Substitutions in an antibody Fv directed at FraH

The target is protein FraH from Cyanophyceae: MEMPQGLEIIHIGKPNEQIPPDLDVSGLPDADVVSRIHADIRNEAGIFYIEDVGSSNGTYINYNALSPGNRHRLRPGDRISLGKGDLVTFIFQLS

The starting Fv has a heavy chain (HC) and a light chain (LC), each numbered sequentially: VH: EVKLLESGPGLVAPSESLSITCTISGFPIAKLAVSWIRQPPGKGLEWLGVIWTDGDTDFNSLFKSRLSITRDNSKSQVFLEMDSLQTDDTAMYYCAKQYYAGILDYWGQGTSVTVSS VL: EIVMTQSPKFMSTSIGDRVNITCKATQNVYRYVTWYQQKPGQSPQALIFLAALRHTGVPARFTGSGSGTDFTLTINNVKSEDLADYFCLQSASSSETFGSGTKLEIK

Backbone model:
Amino acid sequence: MEMPQGLEIIHIGKPNEQIPPDLDVSGLPDADVVSRIHADIRNEAGIFYIEDVGSSNGTYINYNALSPGNRHRLRPGDRISLGKGDLVTFIFQLS
Amino acid sequence: EVKLLESGPGLVAPSESLSITCTISGFPIAKLAVSWIRQPPGKGLEWLGVIWTDGDTDFNSLFKSRLSITRDNSKSQVFLEMDSLQTDDTAMYYCAKQYYAGILDYWGQGTSVTVSS
Amino acid sequence: EIVMTQSPKFMSTSIGDRVNITCKATQNVYRYVTWYQQKPGQSPQALIFLAALRHTGVPARFTGSGSGTDFTLTINNVKSEDLADYFCLQSASSSETFGSGTKLEIK
Repeated sequence: MEMPQGLEIIHIGKPNEQIPPDLDVSGLPDADVVSRIHADIRNEAGIFYIEDVGSSNGTYINYNALSPGNRHRLRPGDRISLGKGDLVTFIFQLS
Repeated sequence: EVKLLESGPGLVAPSESLSITCTISGFPIAKLAVSWIRQPPGKGLEWLGVIWTDGDTDFNSLFKSRLSITRDNSKSQVFLEMDSLQTDDTAMYYCAKQYYAGILDYWGQGTSVTVSS
Repeated sequence: EIVMTQSPKFMSTSIGDRVNITCKATQNVYRYVTWYQQKPGQSPQALIFLAALRHTGVPARFTGSGSGTDFTLTINNVKSEDLADYFCLQSASSSETFGSGTKLEIK
């Protein structure tokens, strides 16, 4: 059995001096609900997880709030919302 | 006012198994990821593993073959089991609550385990 | 396994001093480093998370810096209550690892 090697972390949020985002949502309508340091996607050996890293308005996966300190294993088609109300939403996909 | 309390056997003979219970109050356990950490006397901290809210686990690779972590949400309890104890497994054992970004923000007071014949 | 090499192992300092404690990772851990303080007889408490963000209630004299493989905890204006052991923890990998620890004594 062969497993991918590596660890990659993608920061989601808005520009700031401490933890600049890799996925910058500041140009989107309703980005005000998104924290500057909002969520991270971790790729560990081909397995993707998302975690909330201290957002003010929460992170929602398929309309369910992601609990602080927990993670969610992402699958293609998962709906990721930054803040309540489906205002800033992404669909996770693998190419 | 989250509180975590470890309860363990105190003394264990070499080659036997360890079982420690972490009892959580003041927060819904179904929403918590819980980690286990130990500290041998006079030494540093060793991260052992975590149990996530869905029951999935990750372990320190050095201990993985000997560890099991389970949870019982109806009792507000998380359990650590470790097999094949040796004297160098003597330590203070802690459970801790995870928070954003993997912070361990609330720790139990620890329970002392001595492995001795 | 990601090894966190922490230095110094032991440091003796005076009230009012500035102290730097370092951790070096064997591979990129991004910003997933948390610093913990353990006072004598107590459980550890979080100081700094994501390498540089202060946990709630932590005095501003504690600062963190670094990313990737090299991380520093700085204690400015050391006070008598800072007598403790300090540990870094990497949580970038699913197998998390603590640094070996730094004992800080106050003269």

All structures and binding effects described here are computed predictions, not measurements.

Problem: Does HC p.Thr53Ala + HC p.Tyr99Asn + LC p.Arg31Tyr compromise binding relative to the starting design?

Solution: No, predicted binding improves, and this candidate becomes the incumbent, the design on which further substitutions are made. HC Ala53 hydrogen-bonds to target Asn70 through its backbone, as HC Lys31 now does, while HC Asn99 largely gives up the tyrosine's contact with target Pro68. LC Tyr31 lies against target His11 and Ile19 without the arginine's hydrogen bond. No single substitution can take the credit here.

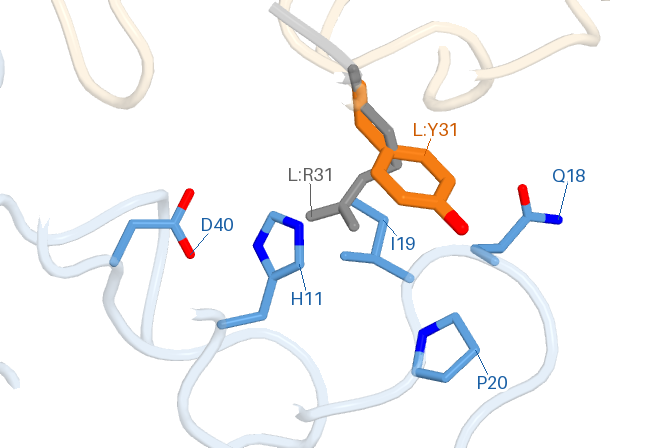
LC p.Arg31Tyr near target His11 and Ile19, with the old side chain gray, the new one orange and target residues blue. These views use one predicted model apiece and draw its polar contacts as dashes; some don't hold up in repeat predictions, and the text doesn't count them.

Problem: Should I prioritize LC p.Tyr30Met when choosing which binders to make?

Solution: No, predicted binding falls. Methionine still touches target Ile9 but loses the tyrosine's contact with Glu8 and its hydrogen bond to the Leu7 backbone. This strand seems to suit a broad ring that can also donate a hydrogen bond.

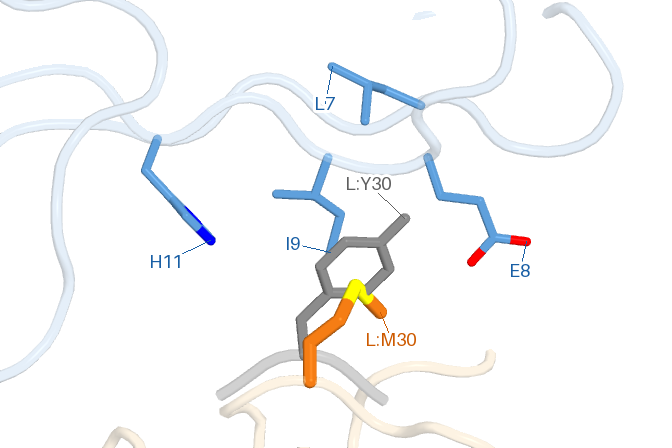
LC p.Tyr30Met beside target Leu7, Glu8 and Ile9.

Problem: Does the HC p.Trp52Asp + LC p.Ala52His candidate bind more tightly than the incumbent?

Solution: No, modelled binding is weaker. HC Asp52 loses the tryptophan's contact with target Arg71, and the salt bridges from HC Asp56 and Asp58 to that arginine disappear. These losses probably outweigh the new hydrogen bond from LC His52 to the backbone of target Gln18.

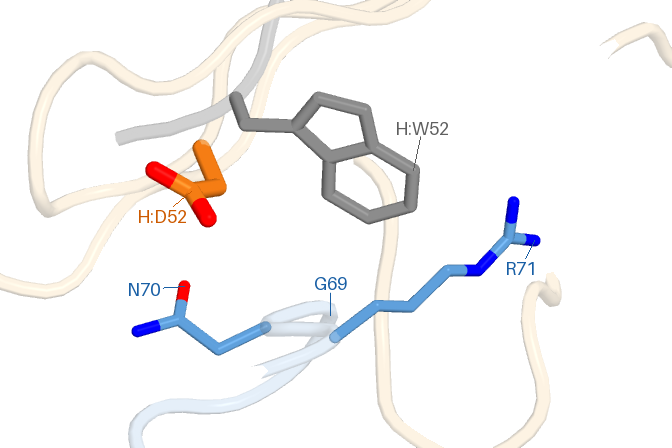
HC p.Trp52Asp near target Asn70 and Arg71.

Problem: What does LC p.Tyr30Lys + LC p.Ser93Asn do to the strength of the complex?

Solution: It greatly weakens the predicted complex. The candidate cannot be placed reliably, so its contacts are unknown. LC Ser93 only grazes the target, which makes the removal of LC Tyr30 from target Leu7, Glu8 and Ile9 the likelier cause.

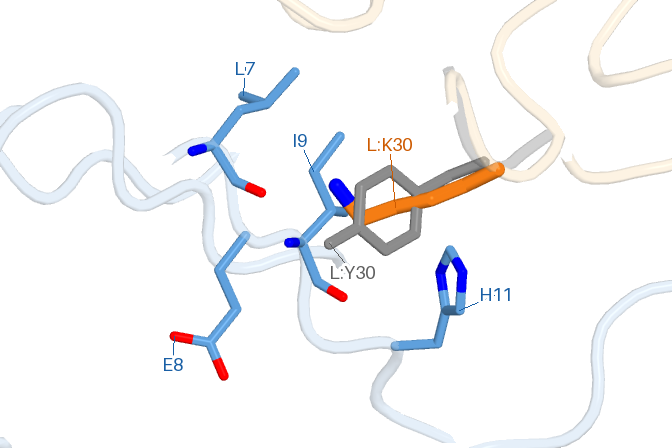
LC p.Tyr30Lys overlaid on the incumbent's pose, near target Leu7, Glu8 and Ile9.

Problem: Does HC p.Trp52Phe compromise binding relative to the incumbent?

Solution: No, it is a predicted improvement and is carried forward. Phenylalanine stays against target Arg71 but drops the tryptophan's contact with target Asn70. The smaller ring may fit better beside the arginine, though the contacts alone do not explain the gain.

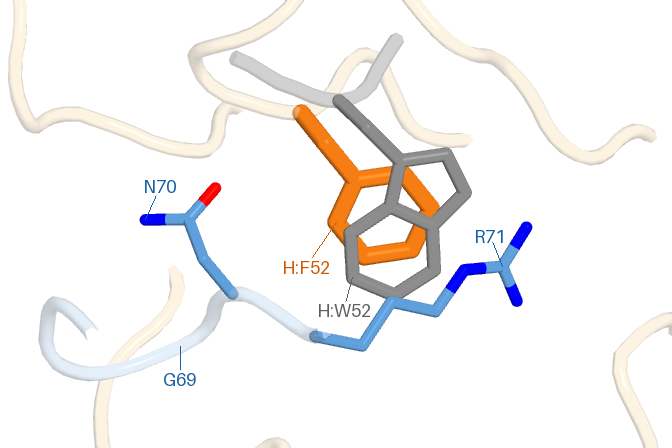
HC p.Trp52Phe beside target Asn70 and Arg71.

Problem: Should I prioritize HC p.Phe52Tyr + LC p.Ser91Val?

Solution: No, binding is expected to fall. HC Tyr52 keeps the contact with target Arg71 and adds a hydrogen bond, while LC Val91 preserves the backbone bond to target Arg42. Nothing in these contacts accounts for the decline, and either substitution could be responsible.

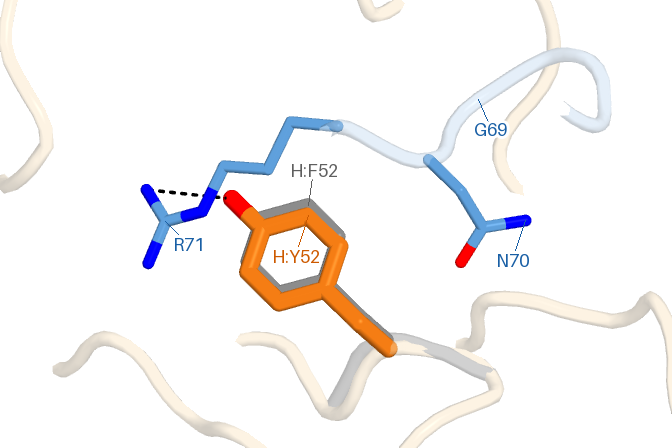
HC p.Phe52Tyr beside target Asn70 and Arg71.

Problem: Does the LC p.Tyr32Gln + LC p.Leu50Asp candidate bind more tightly than the incumbent?

Solution: No, predicted binding is far weaker, with no dependable binding arrangement. In the incumbent, LC Tyr32 rests on target Ile9 and hydrogen-bonds to target Asp40 and Glu51, while LC Leu50 meets target Ile19. Losing hydrophobic surface and adding a carboxylate near an acidic patch could each hurt.

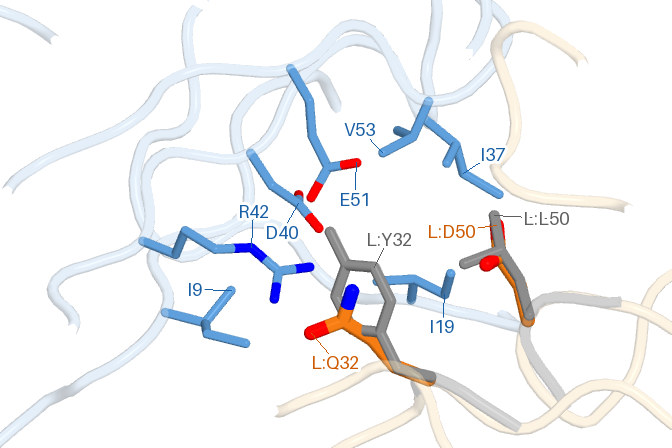
LC p.Tyr32Gln + LC p.Leu50Asp overlaid on the incumbent's pose, near target Ile9, Ile19, Asp40 and Glu51.

Problem: What does HC p.Tyr100Ser + LC p.Tyr30Arg do to the strength of the complex?

Solution: It sharply weakens computed binding and leaves the placement uncertain. HC Tyr100 covers target Asp52, Val53, Gly54 and Pro68, a surface that serine is probably too small to span. The LC Tyr30 ring leaves target Glu8 and Ile9 at the same time, so the costs cannot be separated.

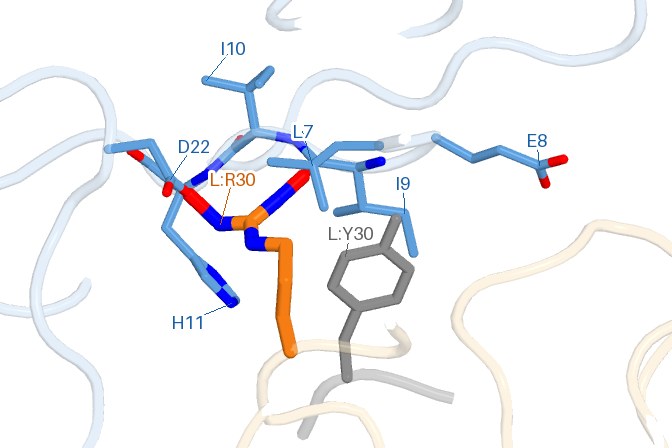
LC p.Tyr30Arg near target Leu7, Glu8 and Ile9.

Problem: With HC Phe52 now in place, does LC p.Tyr30Met compromise binding?

Solution: Yes, predicted binding falls again. Methionine retains only target Ile9, forfeiting the tyrosine's contact with Glu8 and its hydrogen bond, here to the Glu8 backbone. The preference for tyrosine thus holds in both backgrounds.

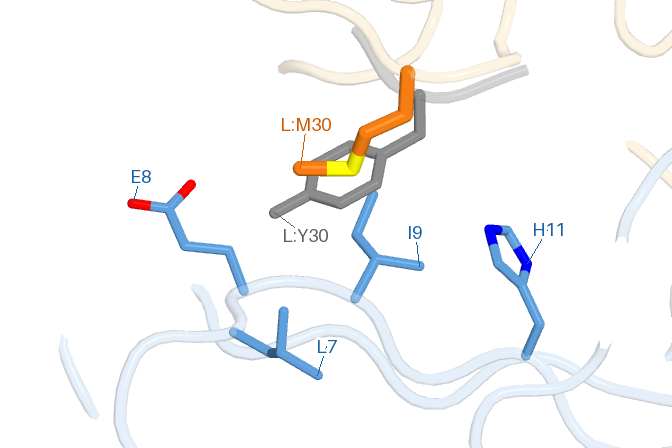
LC p.Tyr30Met beside target Glu8 and Ile9.

Problem: Should I prioritize HC p.Asp58Met + LC p.Tyr32Arg?

Solution: No, modelled binding falls steeply. HC Met58 abandons the salt bridge to target Arg71. LC Arg32 pairs with target Asp40 and Glu51, but loses the tyrosine's contact with Ile9 and approaches the positive charge of target Arg42. Either site could contribute to the loss.

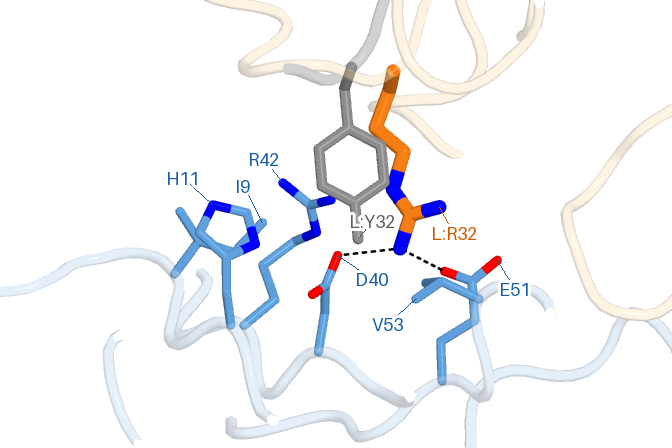
LC p.Tyr32Arg among target Ile9, Asp40, Arg42 and Glu51.

Problem: Does the HC p.Ala53Val + LC p.Tyr32Asp candidate bind more tightly than the incumbent?

Solution: No, it is predicted to bind far more weakly, and no trustworthy complex emerges. LC Asp32 would face target Asp40 and Glu51, plausibly replacing hydrogen bonds with repulsion. Valine might also disturb the backbone bond from HC position 53 to target Asn70.

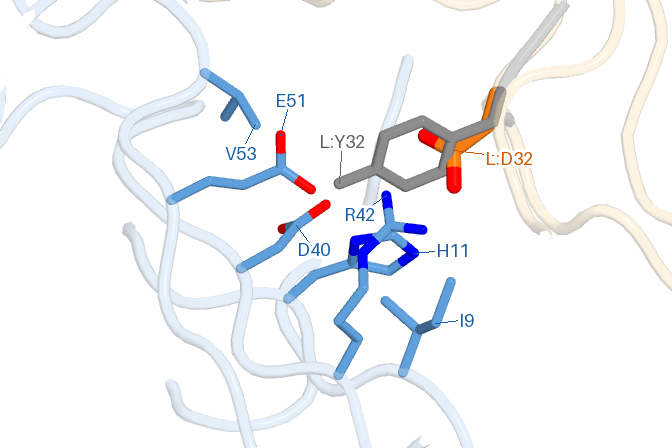
LC p.Tyr32Asp overlaid on the incumbent's pose, near target Asp40 and Glu51.

Problem: What does HC p.Thr57Val + LC p.Ser93Asn do to the strength of the complex?

Solution: Nothing notable is predicted, so the incumbent stays. HC position 57 loses a marginal contact with target Arg71, and LC position 93 shifts from brushing target Arg42 and Glu44 to resting on Leu7. Both positions appear peripheral.

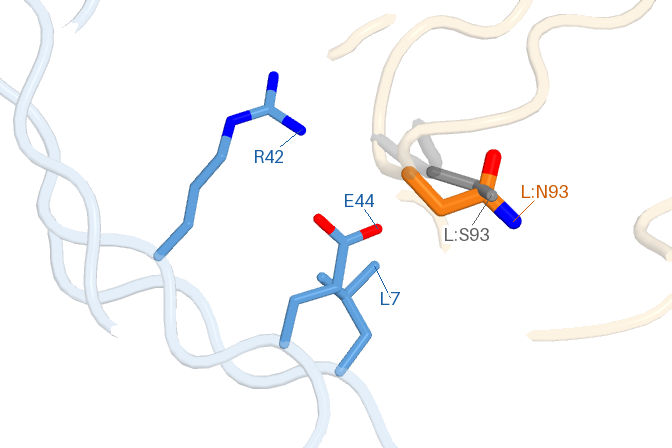
LC p.Ser93Asn near target Leu7, Arg42 and Glu44.

Problem: Does LC p.Tyr31His + LC p.Tyr32Arg compromise binding relative to the incumbent?

Solution: Yes, the predicted loss is large. LC His31 keeps target Ile19 but loses target His11. LC Arg32 touches target Ile9 and forms a salt bridge to Asp40, but misses Glu51. Replacing these neighboring tyrosines together may leave the patch poorly covered.

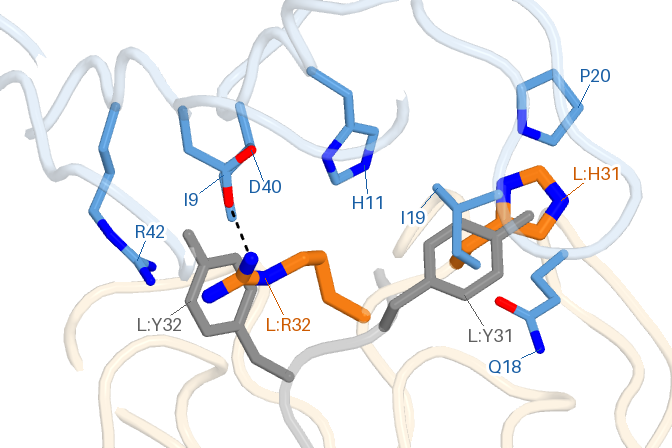
LC p.Tyr31His + LC p.Tyr32Arg near target Ile9, His11, Ile19 and Asp40.

Problem: Should I prioritize LC p.Tyr31Arg?

Solution: No, computed binding falls. Arginine keeps target Ile19 and gains a hydrogen bond to the Gln18 backbone, but leaves His11. This isolated reversal suggests that LC Tyr31 contributes to the first candidate's gain, perhaps by laying its ring across target His11 and Ile19.

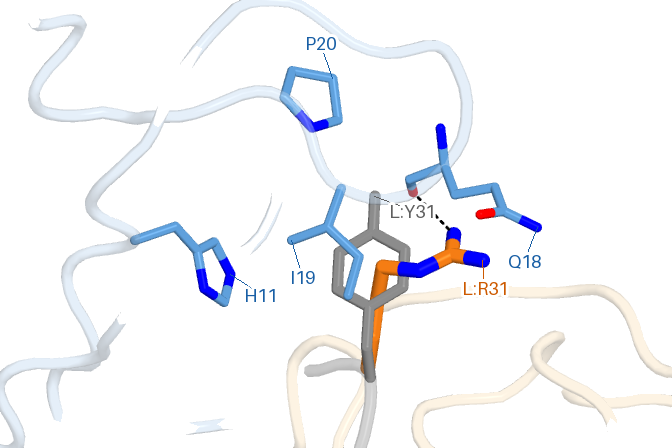
LC p.Tyr31Arg beside target His11, Gln18 and Ile19.

Problem: Does the HC p.Leu32Phe + HC p.Gln98Leu + LC p.Leu53Phe candidate bind more tightly than the incumbent?

Solution: No, modelled binding is much weaker. HC Leu98 lacks the glutamine's hydrogen bond to the backbone of target Gly69, and LC Ser94 loses its bonds to target Glu44. HC Phe32 stays at the margin, while LC Phe53 adds contact with target Ile37. The added bulk apparently cannot make up for the lost polar interactions.

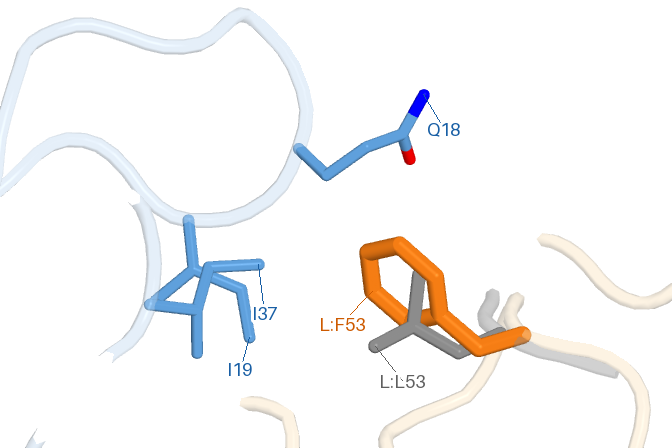
LC p.Leu53Phe near target Gln18, Ile19 and Ile37.

Problem: What does HC p.Lys31Glu + HC p.Asp58Ser + HC p.Asn99Gly do to the strength of the complex?

Solution: Predicted strength is about the same, and the incumbent stays. HC position 31 bonds to target Asn70 through its backbone, which may explain why charge reversal is tolerated. HC Ser58 holds target Arg71 by a hydrogen bond instead of a salt bridge, and HC Gly99 gains a backbone bond to target Gly69. Gains and losses may cancel.

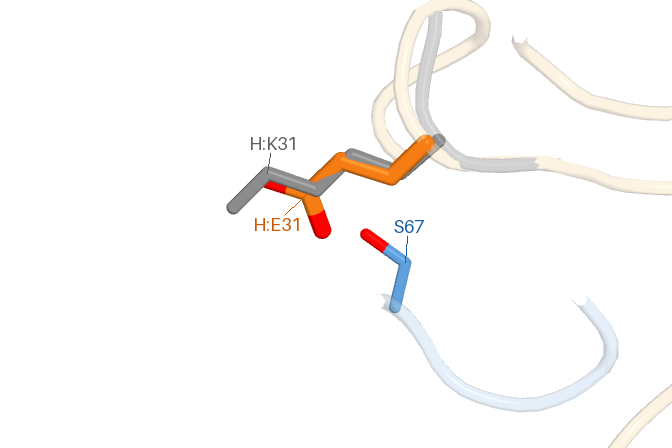
HC p.Lys31Glu near target Ser67.

Problem: Does LC p.Tyr32Arg + LC p.Ala52Val compromise binding relative to the incumbent?

Solution: No, predicted binding improves, and this candidate becomes the incumbent. LC Arg32 keeps target Ile9 while forming salt bridges to Asp40 and Glu51, a combination that the earlier Arg32 candidates lack. Where alanine only skims target Gln18, LC Val52 nestles against Gln18 and Ile19 and bonds to Gln18 through its own backbone. LC Leu50 also reaches target Val53, although LC Ser91 and Ala92 lose their backbone bonds to target Arg42. Neither substitution is tested alone, so the gain belongs to the pair.

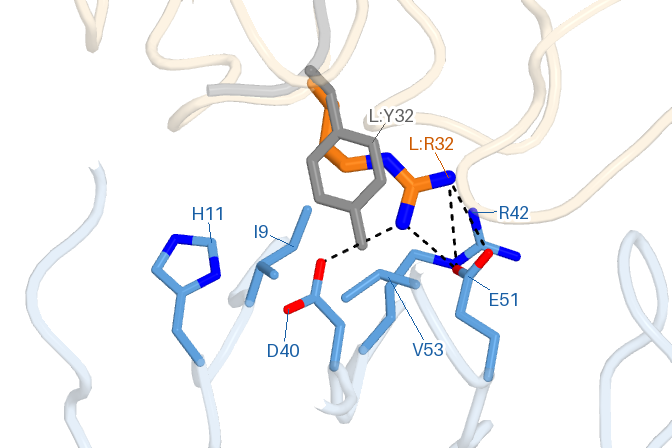
LC p.Tyr32Arg among target Ile9, Asp40, Arg42 and Glu51.

Problem: Should I prioritize LC p.Glu96Arg?

Solution: There is no particular reason to, since expected binding is essentially unchanged, and the incumbent stays. Neither side chain makes lasting contact with the target, and a hydrogen bond gained between LC Ser93 and target Glu44 brings no evident benefit.

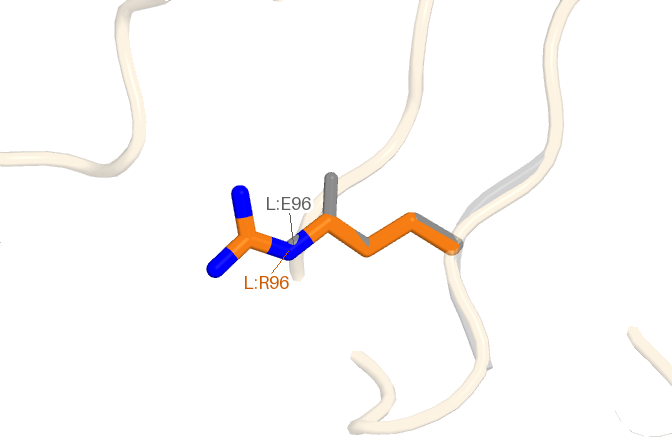
LC p.Glu96Arg, with no target residue close enough to draw.

The best design overall carries HC p.Trp52Phe + HC p.Thr53Ala + HC p.Tyr99Asn + LC p.Arg31Tyr + LC p.Tyr32Arg + LC p.Ala52Val. It is predicted to bind far better than the starting Fv, through a confidently modelled interface.

Its sequence is: VH: EVKLLESGPGLVAPSESLSITCTISGFPIAKLAVSWIRQPPGKGLEWLGVIFADGDTDFNSLFKSRLSITRDNSKSQVFLEMDSLQTDDTAMYYCAKQNYAGILDYWGQGTSVTVSS VL: EIVMTQSPKFMSTSIGDRVNITCKATQNVYYRVTWYQQKPGQSPQALIFLAVLRHTGVPARFTGSGSGTDFTLTINNVKSEDLADYFCLQSASSSETFGSGTKLEIK

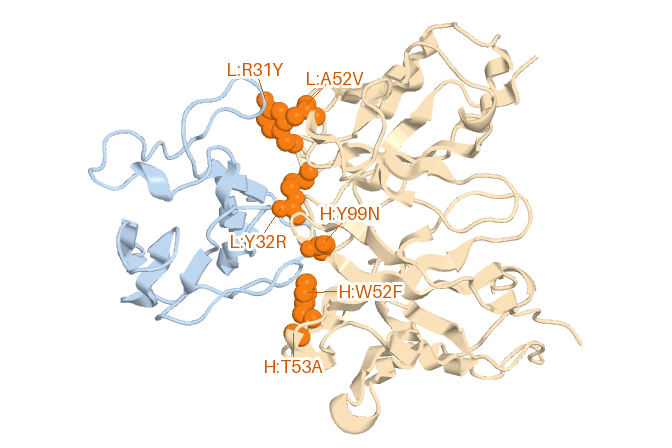
The final complex, with the target pale blue, the binder pale orange and side chains that differ from the start as orange spheres.

Against FraH, the predictions most clearly favor tyrosine at LC 30 along target Leu7 to Ile9, tyrosine at LC 31 over target His11 and Ile19, and phenylalanine at HC 52 against target Arg71. At LC 32, target Asp40 and Glu51 appear to want a hydrogen-bond donor or positive charge that also covers Ile9. Arginine is favored there only in the candidate with valine at LC 52, beside target Gln18 and Ile19.

Less directly, the predictions support keeping the HC Tyr100 ring over target Val53 and Pro68, acidic or polar partners for target Arg71 at HC 56 and 58, and small HC Ala53 beside target Asn70. They also favor retaining HC Gln98 and LC Ser94 as hydrogen-bond partners for target Gly69 and Glu44, respectively. They discourage removing the aromatic anchors, placing acids at HC 52, LC 32 or LC 50, and swapping the polar side chains at HC 58 or 98 for hydrophobic ones, although most of those warnings come from combined substitutions.